Mutations in a minibinder designed against a Solirubrobacterales acyl dehydratase

Target, acyl dehydratase from Solirubrobacterales (possibly a single domain): MADASHIGLEIDRFSFPVEAGKLREWAVAVGGQDVETVPLTFAAVASHHRDQAAMVAALDLDIRRVVVGSVDWEYRAPVRVGDTLTGARVVTGVRTNDRGMTFITIETALRRADGEVAIVQTDTVIELP

Starting binder: MKVRRFRIDLETGTITSLLSESDRREAAAFLRLLRREAKAHGFAPRSIDRVDQALASLGEGAR

The two are predicted to dock like this:
Amino acid sequence: MADASHIGLEIDRFSFPVEAGKLREWAVAVGGQDVETVPLTFAAVASHHRDQAAMVAALDLDIRRVVVGSVDWEYRAPVRVGDTLTGARVVTGVRTNDRGMTFITIETALRRADGEVAIVQTDTVIELP
Amino acid sequence: MKVRRFRIDLETGTITSLLSESDRREAAAFLRLLRREAKAHGFAPRSIDRVDQALASLGEGAR
């Protein structure tokens, strides 16, 4: 079970190369007409290919009680085909409400090679009692 | 450069920044991906139910 001692925990780090083929696959899936434009949710595809078992193990979750609460993307700088972003997932918040539901906030920063954070994804994951 | 935000809140059923048909389609595609991943990993049934509700609110059929 996640608790306040997990705040600041780095779940993992990864590299996310922005490849033309992968971008095209996602653009088709979202029904886009312009395969050269990076869709707003493309970064989520890269993050969701990460092994969810790492999160479950790091936070001692019972996956059968896990619900996704929210996802937020903040786009701070452009990302282009050929870029390789470095990502890090960090727990930034843990709280439990009066019903015993535990809300876990996870921030993923996707950083360009020049050091600039291009995309910040913030997830809220909920473990039910 | 403009900072853009896009948020999907499954607890309230709110999808913020749906300003265009393209944004709506992207939200739906993400929700379908999320649904698939939640089923594959055995997440709580409430997670699937909330995703299906969000998809219905966008005029997209659940699958």
């Amino acid at each position: 079970m996640a608790d306040a001692s997990h705040i600041g925990l780095e779940i993992d780090r990864f590299s996310f190369p922005v490849e033309a083929g992968k971008l095209r696959e996602w653009a088709v899936a979202v029904g886009g007409q312009d395969v050269e434009t990076v869709p707003l949710t493309f970064a989520a595809v890269a993050s969701h290919h990460r092994d969810q078992a790492a999160m479950v193990a790091a936070l001692d979750l019972d996956i059968r009680r896990v619900v996704v609460g929210s996802v937020d993307w903040e786009y701070r700088a452009p990302v282009r085909v050929g870029d390789t972003l470095t990502g890090a997932r960090v727990v930034t918040g843990v709280r439990t409400n009066d019903r015993g539901m535990t809300f876990i906030t996870i921030e993923t920063a996707l950083r360009r090679a020049d050091g600039e954070v291009a995309i910040v994804q913030t997830d809220t994951v909920i473990e039910l009692p | 450069m403009k900072v853009r935000r896009f948020r999907i809140d499954l607890e309230t059923g709110t999808i913020t920044s749906l300003l265009s048909e393209s944004d709506r389609r992207e939200a739906a595609a993400f929700l379908r991906l999320l649904r698939r991943e939640a089923k594959a990993h055995g997440f709580a049934p409430r997670s699937i139910d909330r995703v299906d509700q969000a998809l219905a609110s966008l005029g997209e059929g659940a699958r």

All structures and outcomes here came from computational prediction, and none was measured in a laboratory.

1. For the mutation of binder serine 47 to alanine, predicted binding was about steady. Both residues, in the binder's second helix, rested against target Val67, suggesting that this contact did not need the hydroxyl. The starting sequence remained the working design.

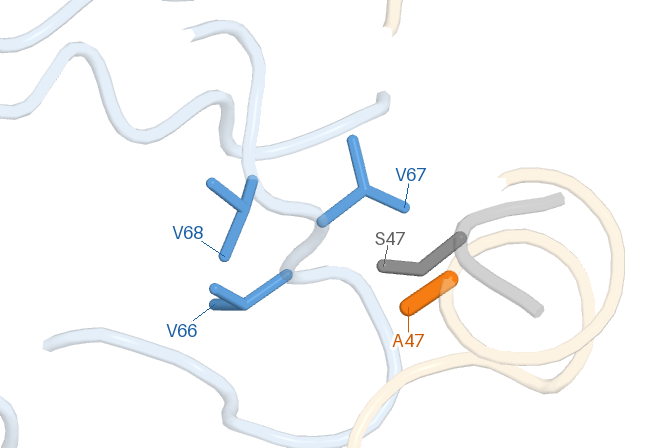
Serine 47 to alanine near target Val66, Val67 and Val68, with the old side chain gray, the new one orange and target residues blue. The close-ups each come from a single predicted structure, whose polar contacts are dashed; the text goes by what most predictions agree on, which may be fewer bonds.

2. Changing phenylalanine 30 to methionine was predicted to be a setback. From the first helix, the ring had lain against target Thr41, Ala44, Val71 and Trp73, whereas with methionine the binder could not be placed reliably. A flexible chain probably filled this largely nonpolar patch less well than a rigid ring. Phenylalanine was kept.

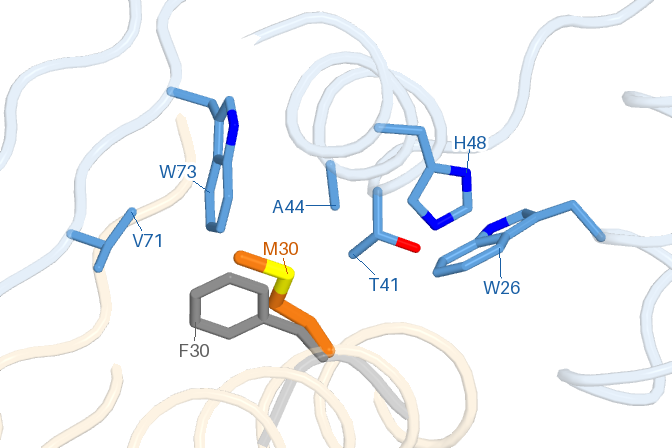
Phenylalanine 30 to methionine, with target Thr41, Ala44, Val71 and Trp73.

3. Introduced into the working design, histidine 41 to asparagine left modelled binding essentially unaltered. Either polar side chain touched target Gln52 from the end of the first helix, so the ring appeared dispensable. The mutation was not retained.

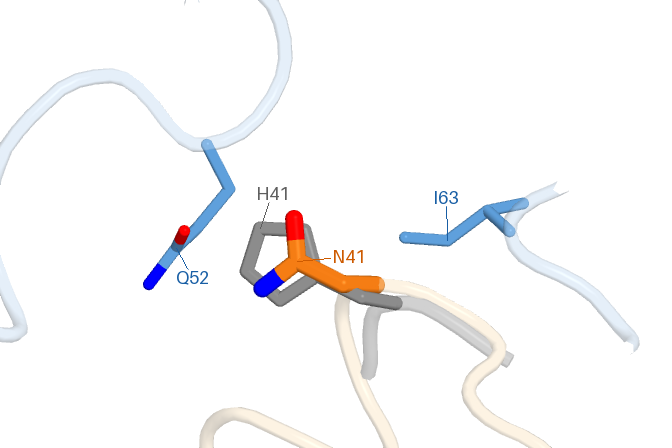
Histidine 41 to asparagine, with target Gln52 and Ile63.

4. With leucine 10 to isoleucine and aspartate 23 to serine, the predicted interaction was largely undisturbed. In the loop after the binder's first strand, isoleucine preserved leucine's contact with target Val68 and its backbone hydrogen bond to Gly69, as suited a similarly sized aliphatic residue. Position 23, in the first helix, only grazed target Leu40 in either form. Neither mutation was kept.

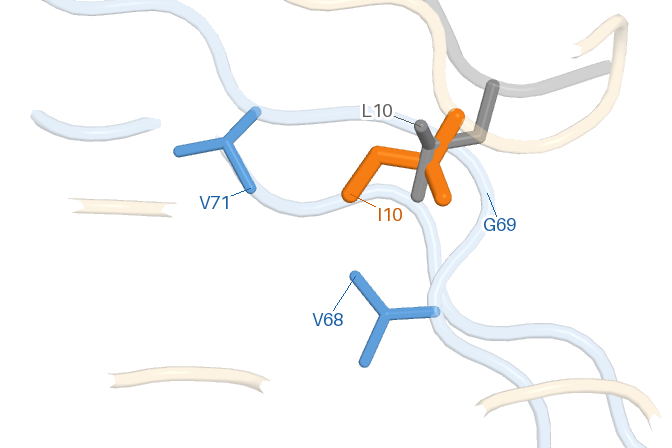
Leucine 10 to isoleucine, with target Val68, Gly69 and Val71.

5. In this binder, phenylalanine 6 to isoleucine boosted predicted binding. This first-strand residue kept its backbone hydrogen bond to target Trp73 and its packing against Thr41 and Trp73, and now also reached Leu40. Nearby, binder Arg4 gained a hydrogen bond to the backbone of target Val38. Beta-branched isoleucine favors strands and may have seated this one better. The candidate became the working design.

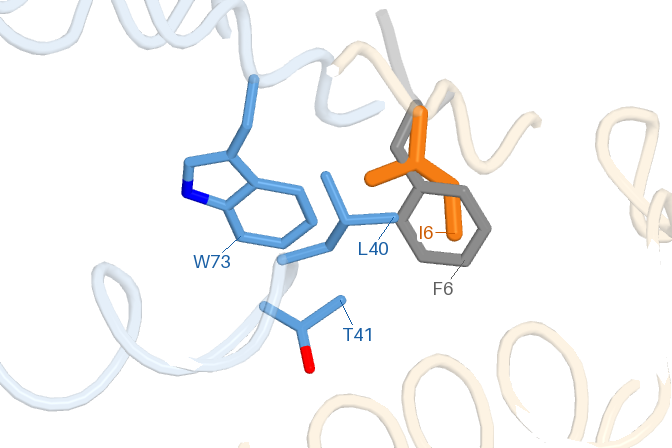
Phenylalanine 6 to isoleucine, with target Leu40, Thr41 and Trp73.

6. When leucine 33 was changed to phenylalanine, computed binding went up. Both residues, in the first helix, met target Trp26, Ala44 and His48, so new partners did not explain the gain. The larger ring plausibly filled the space among these helical residues more fully. Binder Ser47 also shifted its hydrogen bond from the backbone of target Val68 to that of Val66. The mutation was carried forward.

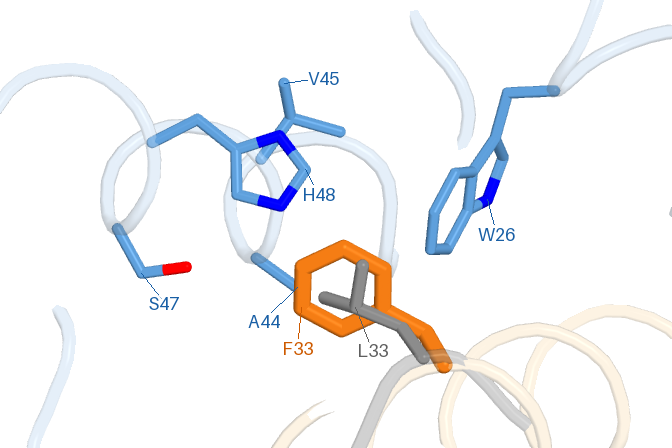
Leucine 33 to phenylalanine, with target Trp26, Ala44, Val45 and His48.

7. For aspartate 9 to glutamine, predicted binding stayed about level. This first-strand position lay against target Ser70 before and after, suggesting that a polar side chain served with or without a charge. Aspartate was retained.

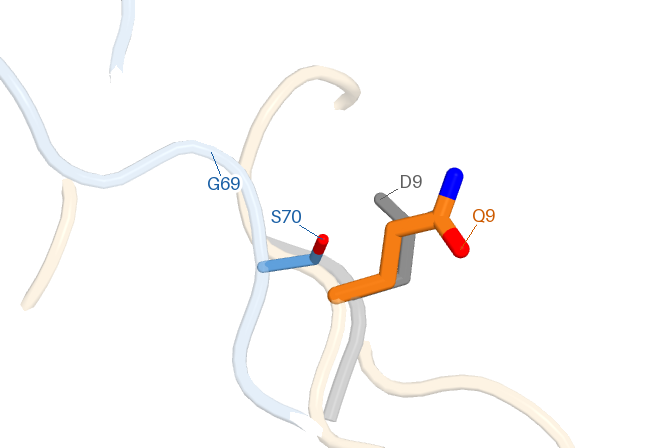
Aspartate 9 to glutamine, with target Gly69 and Ser70.

8. Isoleucine 8 to valine, together with arginine 46 to glutamate, was a predicted improvement. Valine, also beta-branched, maintained the strand's backbone hydrogen bond to target Val71. In the second helix, glutamate kept arginine's contact with target Leu128 but gave up Val67, which binder Arg50 now met. These contacts offered no clear explanation, and neither mutation could be credited separately. Both entered the working design.

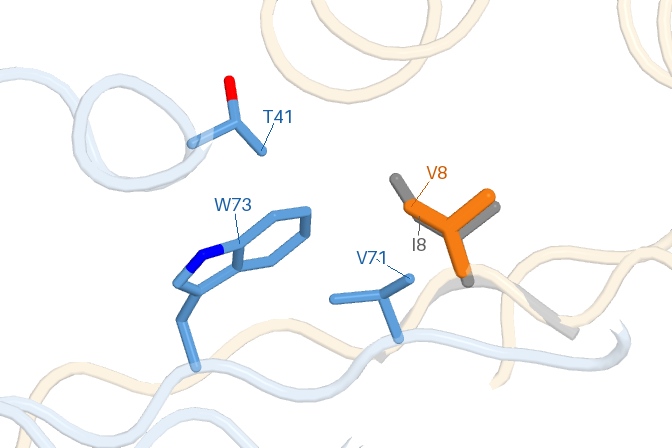
Isoleucine 8 to valine, with target Thr41, Val71 and Trp73.

9. Introduced together, leucine 10 to tyrosine and glutamate 37 to asparagine severely impaired predicted binding. Leucine had touched target Gly69 and bonded to its backbone, while glutamate, in the first helix, had hydrogen-bonded to target His48. The candidate had no dependable modelled arrangement. Tyrosine may have crowded the target strand, or asparagine may have been too short to reach the histidine. Both were discarded.

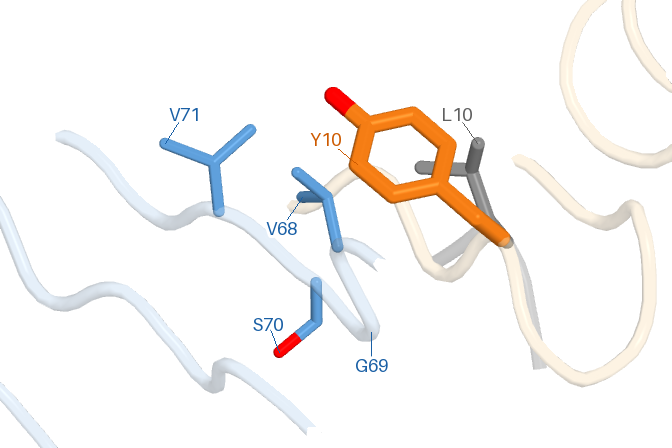
Leucine 10 to tyrosine, with target Val68, Gly69, Ser70 and Val71.

10. After histidine 41 was changed to glutamate, the modelled interaction was about as strong as before. Glutamate stayed against target Gln52 but lacked the hydrogen bond that histidine made in the working design. As with asparagine, this suggested a tolerant position. Histidine remained.

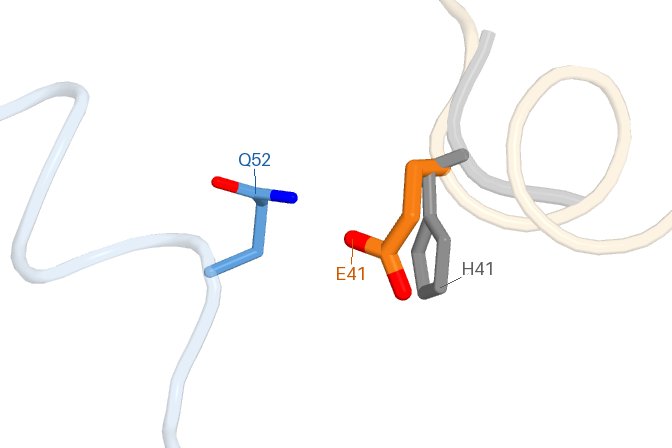
Histidine 41 to glutamate, with target Gln52.

11. In this binder, arginine 5 to histidine with alanine 44 to glutamate sharply reduced predicted binding. On the first strand, histidine still lay against target Asp72 and Glu74, but a hydrogen bond replaced the salt bridge to Asp72. In the loop between the helices, glutamate kept alanine's contact with target Arg65 and backbone bond to Val66, and added Arg64 and Leu128. Lost charge pairing or extra bulk in the loop could have been responsible. Neither mutation was adopted.

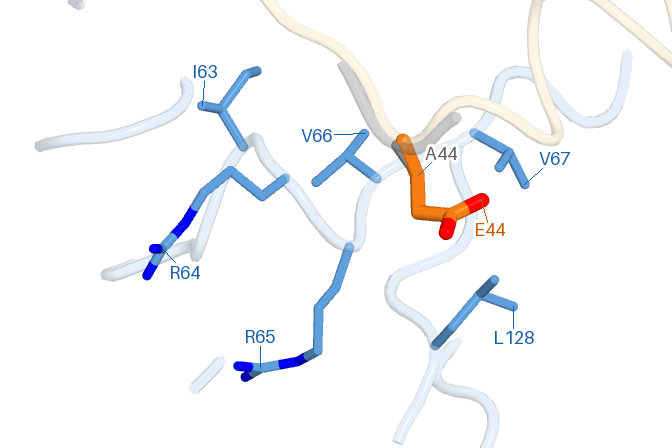
Alanine 44 to glutamate, with target Arg64, Arg65, Val66 and Leu128.

12. When alanine 44 alone was changed to glutamine, predicted binding went down. Glutamine preserved the backbone bond to target Val66, hydrogen-bonded to the Arg64 backbone and extended to Val67 and Leu128. Farther away, however, binder Arg4 lost its hold on target Val38 and Leu40. A long side chain here may have shifted the binder, a reading also consistent with the glutamate candidate. Alanine was kept.

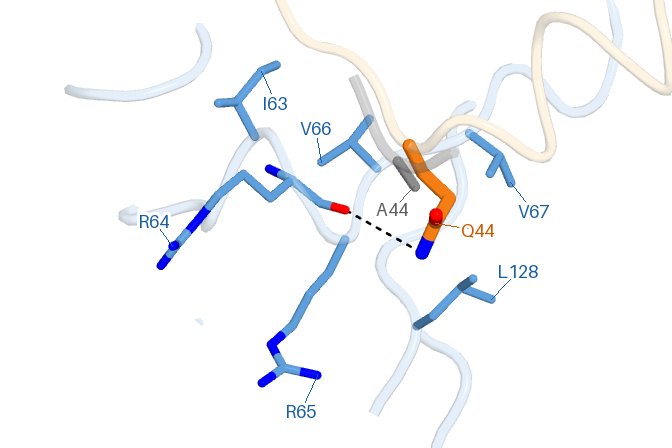
Alanine 44 to glutamine, with target Arg64, Arg65, Val66, Val67 and Leu128.

13. For glutamate 26 to aspartate combined with proline 45 to leucine, computed binding was lower. From the first helix, glutamate had packed against target Val30, Pro39 and Leu40 and hydrogen-bonded to the Leu40 and Thr41 backbones and the Thr41 side chain. Aspartate kept only part of this network, losing Val30 and the Thr41 side chain, probably through shorter reach. Proline had merely brushed target Arg64, and leucine found no lasting partner, though it could have altered the start of the second helix. Both mutations were dropped.

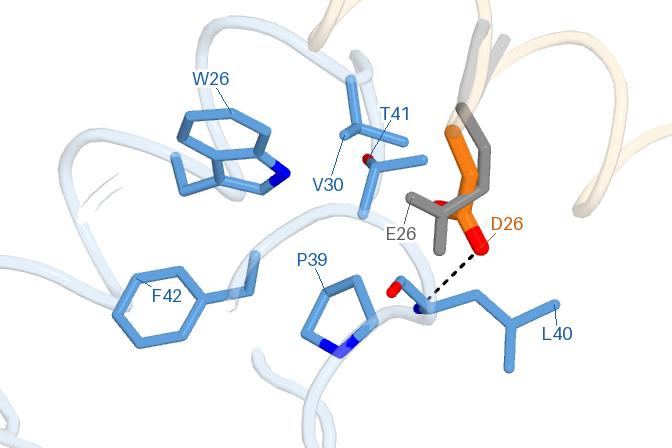
Glutamate 26 to aspartate, with target Val30, Pro39, Leu40 and Thr41.

14. Glutamate 26 to tyrosine with phenylalanine 33 to glutamine was predicted to be a large setback. Tyrosine lay against target Trp26, Val30 and Pro39 but forfeited most of the carboxylate's hydrogen bonding. Glutamine bonded to target Ser47 and the Ala44 backbone in place of the ring's packing against Trp26, Ala44, Val45 and His48. Each site apparently received the kind of chemistry that suited the other, although their separate costs were unknown. The working design was unchanged.

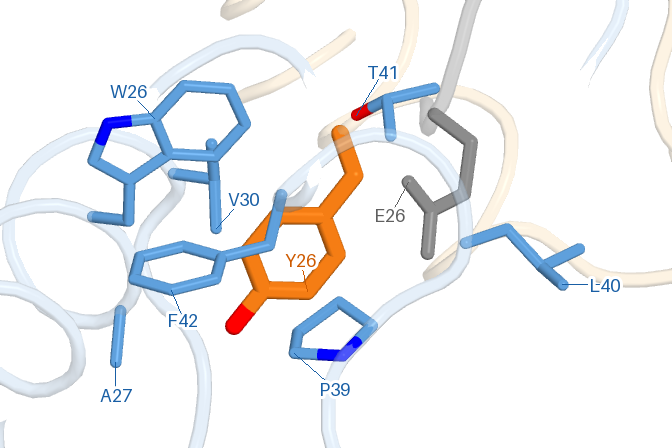
Glutamate 26 to tyrosine, with target Trp26, Val30, Pro39, Leu40 and Thr41.

15. Applied to the working design, phenylalanine 33 to leucine weakened predicted binding. Leucine still met target Trp26 and Val45 but no longer reached Ala44 or His48. This reversal of candidate 6 supported the inference that the site rewarded a larger, aromatic side chain. Phenylalanine stayed.

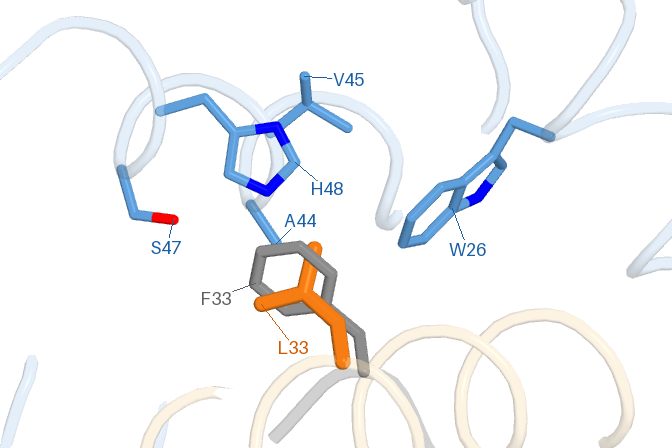
Phenylalanine 33 to leucine, with target Trp26, Ala44, Val45 and His48.

16. With valine 3 to arginine and leucine 19 to methionine, the predicted interaction was reinforced. Just before the first strand, valine had simply rested against target Glu74, whereas arginine formed a salt bridge with it, despite the like charge of target Arg76 nearby. Loop position 19 made no persistent target contact in either form. The salt bridge was therefore the likelier cause, though it was not tested alone. Both mutations were carried forward.

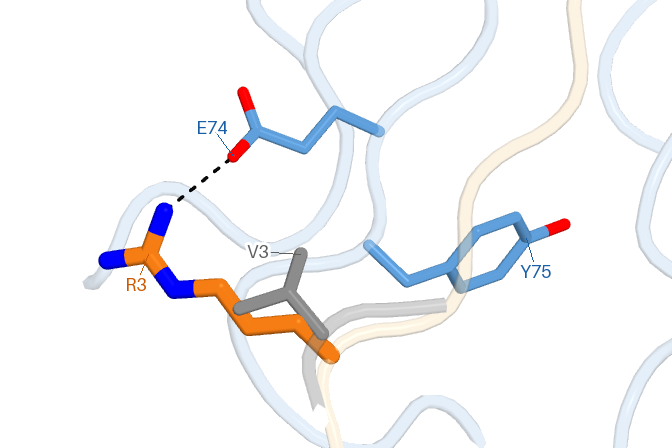
Valine 3 to arginine, with target Glu74 and Tyr75.

17. In this binder, arginine 4 to asparagine with leucine 10 to phenylalanine greatly reduced modelled binding. Asparagine retained the strand's backbone bond to target Tyr75 but lost arginine's packing against Leu40 and Tyr75 and its hydrogen bond to the Val38 backbone. Phenylalanine kept the bond to target Gly69 and spread onto Val68 and Ser70, while binder Arg7 and Asp9 lost touch with Ser70. Both ends of the strand may thus have loosened. Neither mutation was kept.

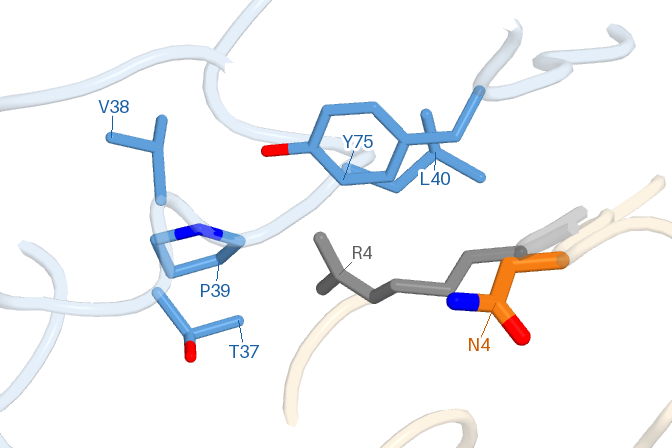
Arginine 4 to asparagine, with target Val38, Leu40 and Tyr75.

18. When aspartate 9 was changed to leucine and leucine 10 to phenylalanine, predicted binding fell steeply. Leucine 9 only skimmed target Gly69 and Ser70, where aspartate had sat against Ser70. The ring again covered target Val68, Gly69 and Ser70, and binder Arg7 again lost its hydrogen bond to Ser70. A nonpolar residue beside that serine may have compounded crowding by the ring. Both mutations were set aside.

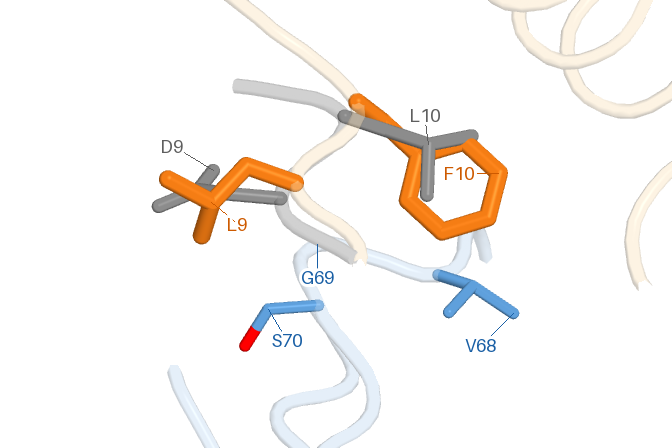
Aspartate 9 to leucine and leucine 10 to phenylalanine, with target Val68, Gly69 and Ser70.

19. For leucine 10 to phenylalanine paired with phenylalanine 43 to tyrosine, predicted binding was lower. Phenylalanine 10 made the same contacts as before, and tyrosine, in the loop between the helices, added target Val66 to the existing Ile63 contact. Elsewhere, binder Arg4 and Glu26 lost hydrogen bonds to target Val38 and Thr41, respectively. Every candidate with an aromatic residue at position 10 had fared worse, suggesting a poor fit, but each also carried another mutation. Neither change was adopted.

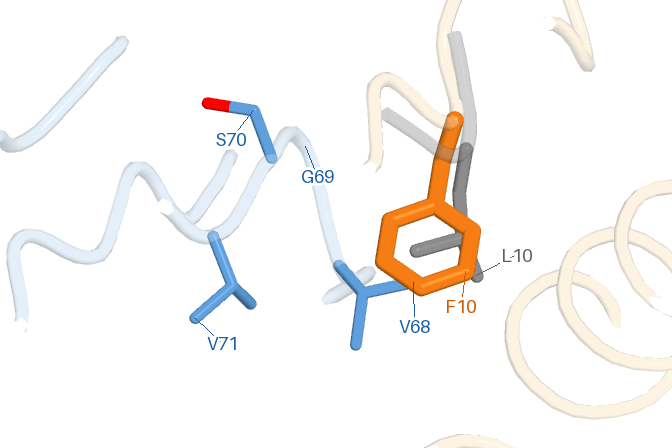
Leucine 10 to phenylalanine, with target Val68, Gly69, Ser70 and Val71.

Candidate 16 was the best design overall, with a confidently modelled interface and far better predicted binding than the starting binder. It carried Arg3, Ile6, Val8, Met19, Phe33 and Glu46.

Final binder: MKRRRIRVDLETGTITSLMSESDRREAAAFLRFLRREAKAHGFAPESIDRVDQALASLGEGAR

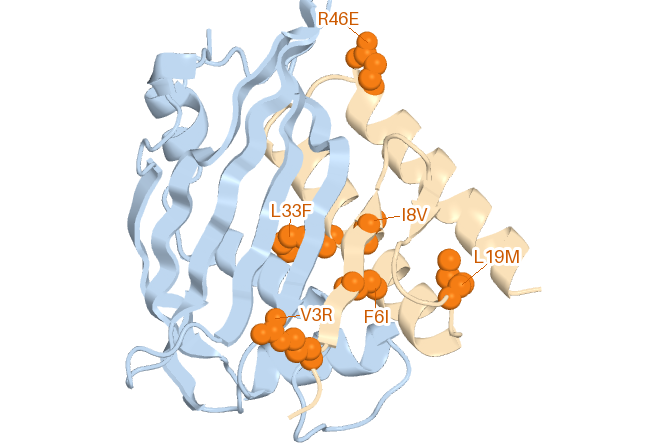
The final complex, with the target pale blue, the binder pale orange and side chains that differ from the start as orange spheres.

The predictions favored a binder strand paired through binder positions 4, 6, 8 and 10 with the backbones of target Tyr75, Trp73, Val71 and Gly69. Isoleucine was preferred to phenylalanine at position 6, and aliphatic residues served at 8 and 10. The favored design had arginines at 3 and 5 facing target Glu74 and Asp72, and another at 4 reaching target Val38 and Leu40.

On the binder's first helix, the predictions favored Phe30 against target Val71 and Trp73, Phe33 against target Trp26 and His48, and Glu26 bonding to target Leu40 and Thr41. Binder position 44 did best as a small alanine, its backbone bonded to target Val66. Positions 9 and 41 tolerated other polar residues, and 47 accepted alanine.

The predictions argued against methionine at binder position 30, leucine at 33 and long side chains at 44. Less certainly, because these were tested only in pairs, they disfavored aromatic residues at 10, leucine at 9 and replacement of Arg4, Arg5, Glu26 or Glu37. Added contacts were no guarantee of better predicted binding, particularly when established hydrogen bonds were lost elsewhere.